Design review of a minibinder against a Roseburia nitroreductase domain protein

An isoleucine sits between a threonine and a leucine in a long loop of the target, a nitroreductase domain-containing protein from Roseburia sp. OF03-24. An 89-residue minibinder lies against this loop and its neighbours.

Target sequence: MKGFNFMNIDDAILNRFSCREFSSKQLTDSQITEILNVARYAPSPKNRQPWRFFIVRNAERKTFVKIFEKNGDIFCCADKLNEFNSENQTYKILNEADTIILVFNLYYSRTILGKDDPLFDVTNIQAIGAAIQNMLLKATSMGIGSLWVCDVFSHNQQLCSQYCPDGQLIAAIALGYPKKNGLKSFRKPLEDLIITKQE

Starting binder: GYYADLRFDLKDLPIARDYLRTQATSRAEADAWFRRIDRVERRIRARLADPDATYEQFERLLWGVLDFAVAFRRYVREVEARKAARARR

Here is the predicted structure of the unmutated complex.
Amino acid sequence: MKGFNFMNIDDAILNRFSCREFSSKQLTDSQITEILNVARYAPSPKNRQPWRFFIVRNAERKTFVKIFEKNGDIFCCADKLNEFNSENQTYKILNEADTIILVFNLYYSRTILGKDDPLFDVTNIQAIGAAIQNMLLKATSMGIGSLWVCDVFSHNQQLCSQYCPDGQLIAAIALGYPKKNGLKSFRKPLEDLIITKQE
Amino acid sequence: GYYADLRFDLKDLPIARDYLRTQATSRAEADAWFRRIDRVERRIRARLADPDATYEQFERLLWGVLDFAVAFRRYVREVEARKAARARR
């Protein structure tokens, strides 16, 4: 392909990193659509496709970020003393990101009254993890930084009520151009990860 | 498999009917839900009886059953909220 560079799958996997600092350069609607579209190709049990996405951009970002903002309490000095608190770091990251994708499980329970079915839940959450990883790899291939944010669960009830009242919140995915290149994380040797059957 | 999933779903429908009989606060709403449950049950039974059903036919039915369960759980939440509001008086 003339004038076009492809990042192959191996490069995307190896170059993906957790981006915690985003530049002010904006993403396009087309880039966000491309990233979301690859999530649809993840496998799911019985092809349930349990994932639902809400795109937090532009005006909605202001509403969203306020959910994570410490309230306007008079104790601003105490907040500074706790600035390394993970919620404060999450707020800063979500405020810098161009786009947040909220990811929900619409089929969080099999039963009509919402009683637990742990295998049903686990397999749907596994499928959503696969969908998210597709998004992270696609973003990486486009030079777009991403972060899989788990700290949003502290606001689970409000986020579900606001954006998907029938579903279960699974993650927030922060997207944006990275401010700087990420460092490669240490990976345990493969031999340590392979379980050996004992006789 | 698909057949075991549909048989499980059939066993779940009586639970929804029992909820409507004992907890519903509107006869019109309950009657509408009974008709919806009857339609879902008929679709499941027809699929279980069809030896030539395709994977796509199973998948579309399972999506429909899951969407029904989501909607019924929403209705249950609404009913329970009405009851909680009345109990506060």
């Amino acid at each position: 392909m003339k004038g076009f560079n492809f990042m192959n799958i191996d490069d995307a996997i190896l170059n993906r990193f957790s981006c915690r600092e985003f530049s002010s350069k904006q993403l396009t609607d087309s880039q966000i659509t491309e990233i979301l579209n690859v999530a649809r190709y993840a496998p799911s049990p019985k092809n349930r496709q349990p994932w639902r996405f809400f795109i937090v951009r532009n005006a909605e970002r202001k509403t969203f970020v306020k959910i994570f903002e410490k309230n306007g309490d008079i104790f601003c000095c105490a907040d500074k003393l706790n600035e390394f608190n993970s919620e404060n770091q999450t707020y800063k990251i979500l405020n810098e990101a161009d786009t947040i994708i909220l990811v929900f499980n619409l089929y969080y329970s099999r039963t009509i009254l919402g009683k637990d079915d742990p295998l049903f839940d686990v397999t749907n959450i596994q499928a959503i993890g696969a969908a998210i990883q597709n998004m992270l790899l696609k973003a990486t291939s486009m030079g777009i930084g991403s972060l899989w944010v788990c700290d949003v669960f502290s606001h689970n009830q409000q986020l579900c009520s606001q954006y998907c009242p029938d579903g279960q919140l699974i993650a927030a995915i922060a997207l944006g151009y990275p401010k700087k290149n990420g460092l490669k994380s240490f990976r345990k040797p493969l031999e340590d990860l392979i379980i050996t059957k004992q006789e | 498999g698909y057949y075991a999933d549909l048989r499980f779903d059939l066993k779940d429908l009586p639970i929804a009917r029992d909820y409507l009989r004992t907890q519903a606060t509107s006869r019109a709403e309950a009657d509408a839900w009974f008709r919806r449950i009857d339609r879902v049950e008929r679709r499941i039974r027809a699929r279980l009886a069809d030896p030539d059903a395709t994977y796509e036919q199973f998948e579309r039915l399972l999506w429909g059953v899951l969407d029904f369960a989501v909607a019924f759980r929403r209705y249950v939440r609404e009913v329970e909220a009405r009851k909680a509001a009345r109990a506060r008086r």

The structures and binding effects described here are model predictions, not experimental findings.

The binder's first and third helices face the target loop from Leu106 to Gly114, which includes that isoleucine, Ile112. They also reach the target's Lys46 to Arg48, Phe120 and Asp166. Each step changes the reference, meaning the best design so far, and is compared with it.

Step 1. If the binder is given D9H, it is predicted to bind the target better. Asp9, on the first helix, forms a salt bridge with the target's Arg110, whereas histidine packs against that arginine. The binder's Asp5 keeps its own bridge to Arg110 and adds one to the target's Arg48. A ring beside the flat guanidinium group may be more useful than another acid. D9H enters the reference.

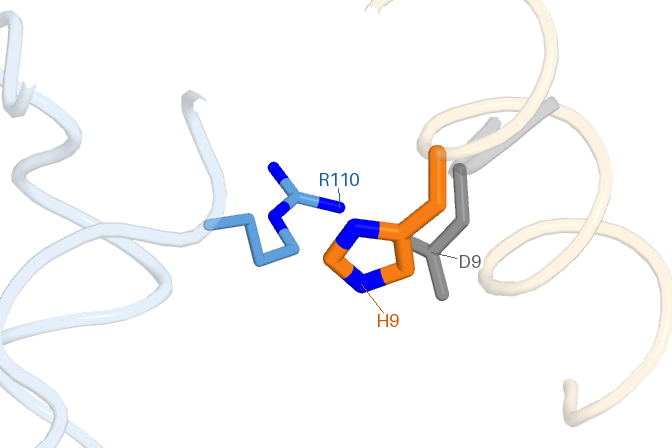
D9H beside the target's Arg110, with the old side chain gray, the new one orange and target residues blue. Here and below, any dashes link polar atoms that lie close in one sampled model; some don't hold up in repeat predictions, and the text doesn't count them.

Step 2. The binder with D12Q, F72T and R73E is a far weaker predicted hit than the reference. Asp12 packs against the target's Thr111 and Ile112 and hydrogen-bonds to the Ile112 backbone, but glutamine reaches only Leu113. On the third helix, threonine loses Phe72's contact with Ile112. Glutamate pairs with the target's Arg110 but gives up Arg73's hydrogen bond to the Thr111 backbone. All three positions let go of Ile112, a plausible cause, though the blame cannot be divided.

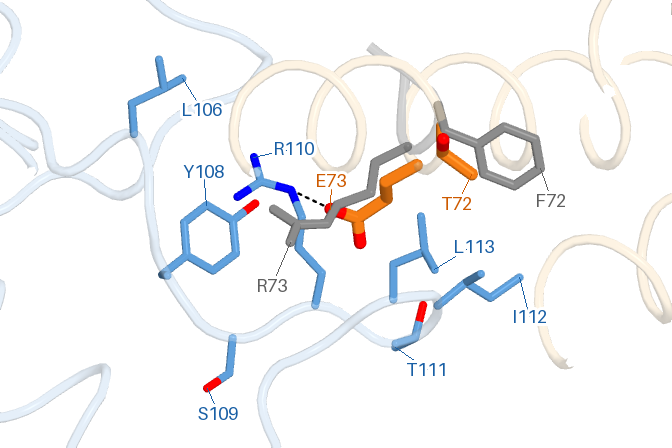
R73E and F72T with the target loop from Leu106 to Leu113.

Step 3. Introduced into the binder, D12G compromises the predicted affinity. Glycine makes only glancing contact with the target's Ile112, losing the backbone hydrogen bond and the packing on Thr111. The nearby binder residues Phe8 and Ile15 also lose contacts with the loop. The side chain at position 12 appears to steady this part of the interface, and glycine may loosen the helix as well.

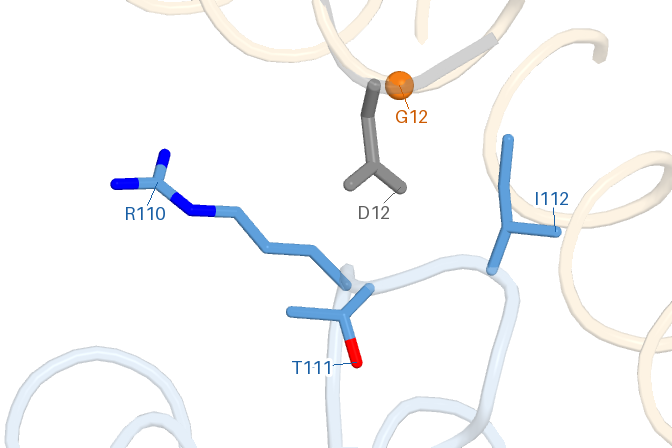
D12G near the target's Arg110, Thr111 and Ile112.

Step 4. The R73Y variant probably binds far less strongly. Arg73 donates a hydrogen bond to the target's Thr111 backbone and lies along Ile112, Leu113 and Gly114. With tyrosine, the model finds no reliable placement for the binder, so there are no new contacts to read. A stiff ring is presumably a poor substitute for a flexible chain tipped with hydrogen-bond donors.

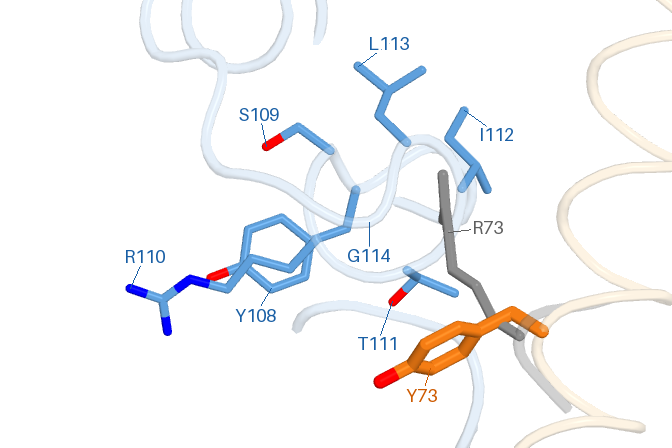
R73Y with the target loop from Tyr108 to Gly114.

Step 5. With G1A, predicted binding holds steady. Both residues, at the binder's amino terminus, only graze the target's Lys46, so the added methyl seems to have little to do. The reference keeps glycine.

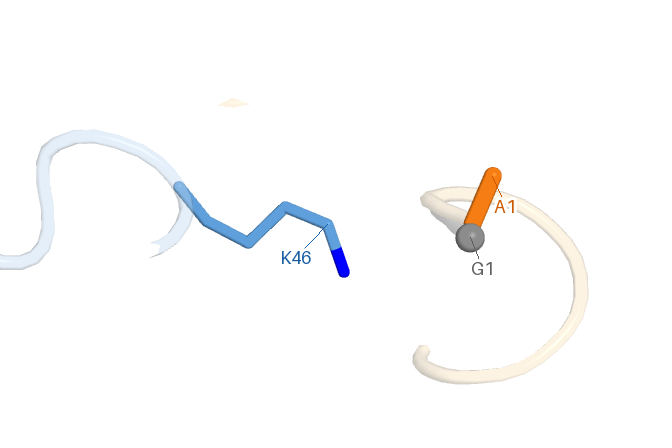
G1A near the target's Lys46.

Step 6. If the binder is given D12T, E59D and V70W, it will likely bind much worse. No dependable model of the complex emerges. In the reference, Asp12 bonds to the Ile112 backbone, Glu59 rests on the target's Asn47, and Val70 fits against its Leu106, Tyr107 and Asp166. Tryptophan may crowd that spot and threonine may miss the backbone, but no change is isolated here.

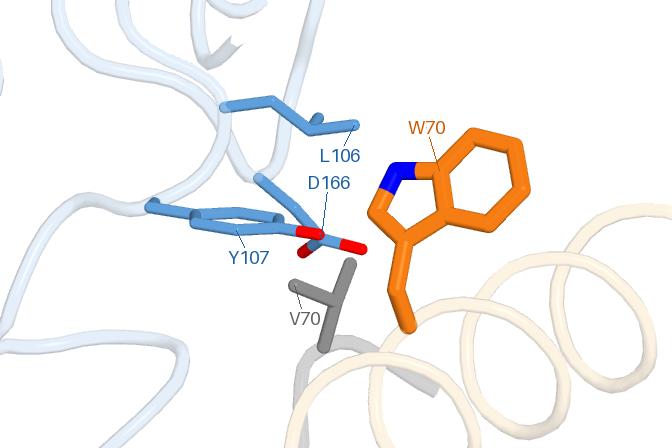
V70W among the target's Leu106, Tyr107 and Asp166.

Step 7. The binder with D12V is a weaker predicted hit than the reference. Valine still packs on the target's Ile112, but it cannot hydrogen-bond through its side chain and no longer touches Thr111. The binder's Phe68 and Ala69 also come away from Ile112. Together with the glycine result, this suggests that position 12 needs a polar group as well as packing.

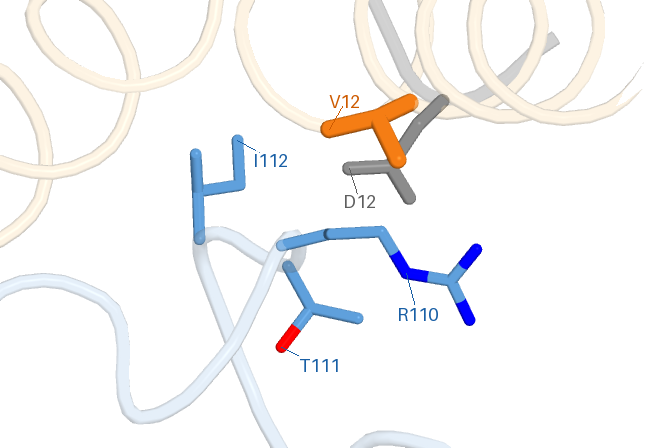
D12V beside the target's Arg110, Thr111 and Ile112.

Step 8. Introduced into the binder, L66A lowers the computed affinity. Leu66, on the third helix, spans the target's Arg48, Tyr107 and Phe120, while alanine reaches only Tyr107. The aromatic rings and the arginine's stem offer nonpolar surface that a methyl group probably leaves uncovered.

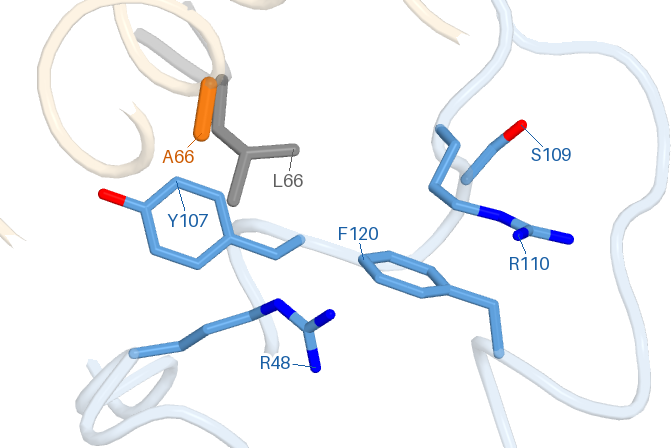
L66A with the target's Arg48, Tyr107 and Phe120.

Step 9. The variant with H9V, I15T and A69K probably binds about as strongly as the reference. Valine loses His9's packing on the target's Arg110, while threonine keeps Ile15's contacts with Ile112 and Leu113. Lysine retains Ala69's contact with Ile112, packs on Arg110 and hydrogen-bonds to that arginine's backbone. Elsewhere, the binder's Asp5 loses its bridges to Arg48 and Arg110. Gains and losses may cancel, and the reference stays as it is.

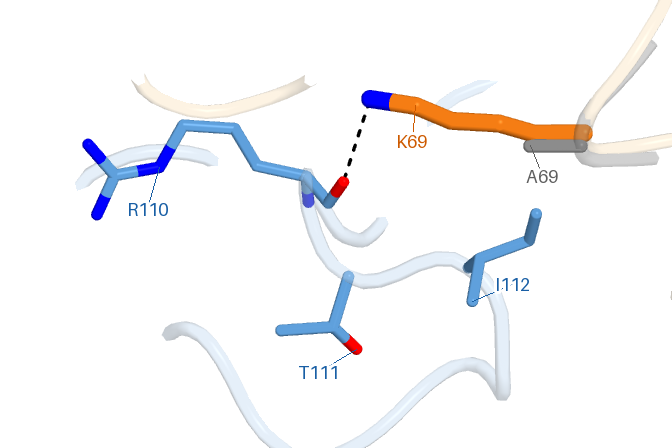
A69K beside the target's Arg110, Thr111 and Ile112.

Step 10. With D12E, predicted binding improves. Glutamate keeps aspartate's packing on the target's Thr111 and Ile112 and its hydrogen bond to the Ile112 backbone. Farther off, the binder's Arg77 gains a bond to the backbone of the target's Pro165. The extra methylene may let the carboxylate reach the loop more comfortably, although the unchanged local contacts do not explain the gain. D12E joins D9H in the reference.

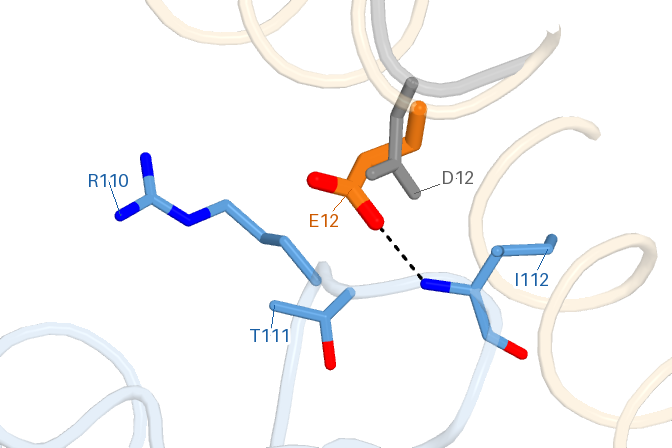
D12E beside the target's Arg110, Thr111 and Ile112.

Step 11. If the binder is given E59Q, it will likely bind no differently. Glu59 packs on the target's Asn47, whereas glutamine merely brushes Lys46 and Asn47. The binder's Leu66 also slips off Phe120 at no evident cost. The charge at position 59 seems dispensable, but the change is not carried forward.

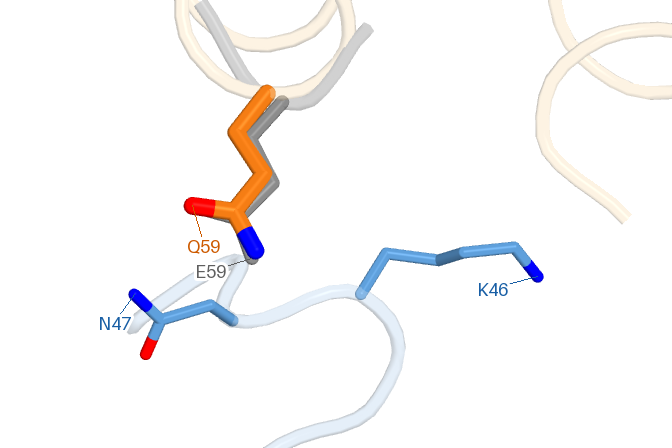
E59Q near the target's Lys46 and Asn47.

Step 12. The binder with Y2T, E12Y and V70M is a much weaker predicted hit than the reference. Its position on the target becomes uncertain. The changes remove the ring that rests on the target's Lys46, the carboxylate that bonds to the Ile112 backbone, and the compact valine against Leu106 and Tyr107. As in step 6, positions 12 and 70 change together, so their effects remain entangled.

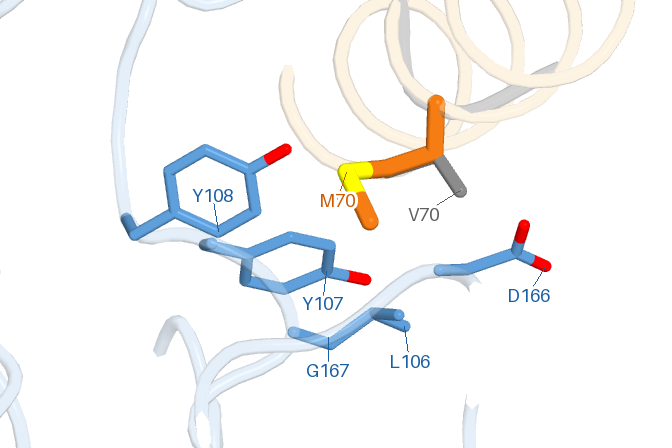
V70M laid onto the earlier design's pose, near the target's Leu106, Tyr107 and Asp166.

Step 13. Introduced together, I15V, A16G and A69N improve the predicted affinity. Valine preserves Ile15's packing on the target's Ile112 and Leu113, while glycine gives up most of Ala16's contact with Ile112. Ala69 scarcely reaches Ile112 in the reference, but asparagine packs on it and hydrogen-bonds to the Arg110 backbone. The binder's His9 and Arg73 gain bonds to the backbones of Arg110 and Ile112, respectively. Closer pairing with the loop backbone could explain the gain, though no single change can take the credit. All three enter the reference.

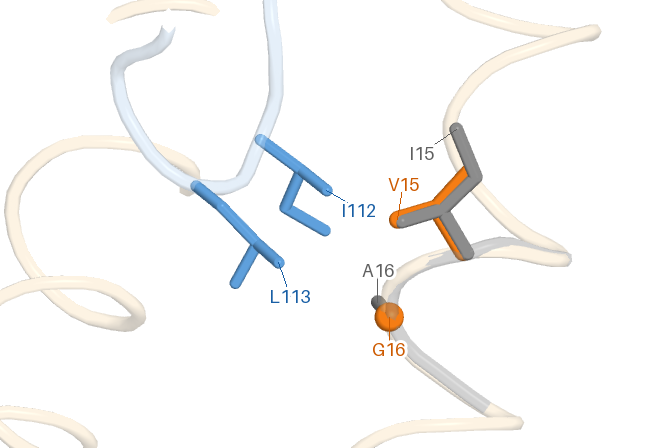
I15V and A16G beside the target's Ile112 and Leu113.

Step 14. The variant with E12H, E59K and D67F probably binds far less strongly. The model cannot settle on a bound arrangement. Three acids are gone: Glu12 at the Ile112 backbone, Glu59 at Asn47, and Asp67, which hydrogen-bonds to the target's Tyr107. Lost hydrogen bonds and a more positive surface facing the target's Lys46, Arg48 and Arg110 may both contribute.

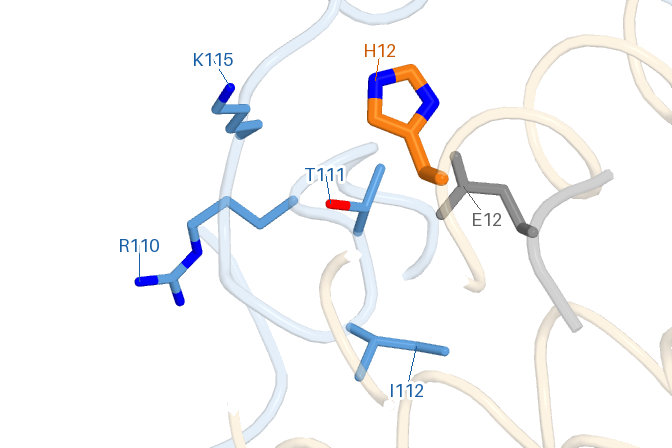
E12H with the target's Arg110, Thr111, Ile112 and Lys115.

Step 15. With E59Q, L66N and D67M, predicted binding weakens. Glutamine again only skims the target's Lys46 and Asn47. Asparagine keeps Leu66's contact with Tyr107 but loses Arg48 and Phe120, as alanine does. Methionine trades Asp67's hydrogen bond for packing on Leu106 and Tyr107. Since E59Q alone is neutral in step 11, the cost probably lies at position 66, position 67 or both.

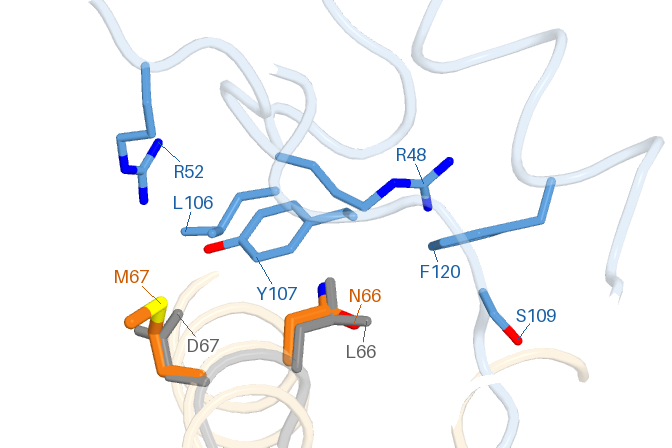
L66N and D67M with the target's Arg48, Leu106, Tyr107 and Phe120.

Step 16. If the binder is given K83A, it is expected to bind about as well as before. Position 83 lies toward the end of the third helix, where neither residue makes lasting contact with the target. The reference keeps lysine.

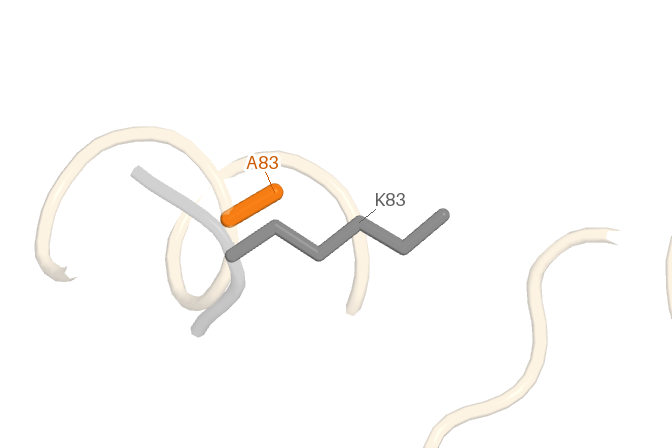
K83A, with no target residue close enough to be drawn.

The best design is the one from step 13, carrying D9H, D12E, I15V, A16G and A69N. It is predicted to bind far better than the starting binder, with a confidently modelled interface.

Final binder: GYYADLRFHLKELPVGRDYLRTQATSRAEADAWFRRIDRVERRIRARLADPDATYEQFERLLWGVLDFNVAFRRYVREVEARKAARARR

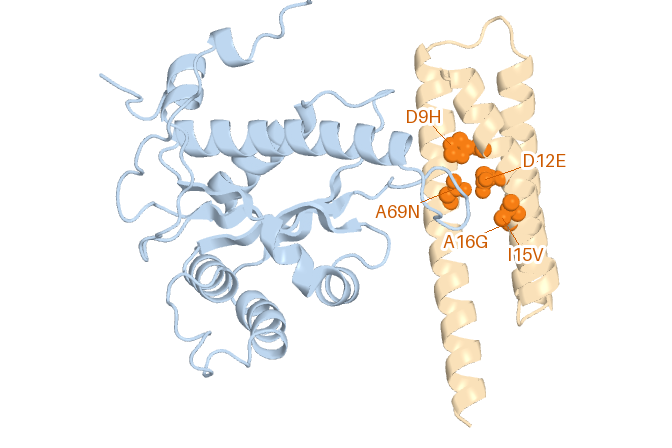
The final complex, with the target pale blue, the binder pale orange and side chains that differ from the start as orange spheres.

The predictions favor a binder that hydrogen-bonds to the target's backbone from Ser109 to Ile112 while packing around Ile112 and Leu113. The clearest preferences on the binder are an acid at position 12, ideally glutamate, arginine at 73, and a nonpolar side chain the size of leucine at 66. Histidine does better than aspartate at 9. Valine at 15, glycine at 16 and asparagine at 69 are supported only as a set. Asp67, Val70 and Phe72 are worth keeping, though none is tested alone, as are the untested salt bridges from Asp5 to the target's basic residues and from Arg74 and Arg77 to its Asp166. Positions 1, 59 and 83 tolerate the single changes tried. The predictions argue against glycine or valine at 12, tyrosine at 73, shrinking Leu66 and, less certainly, added bulk at 70.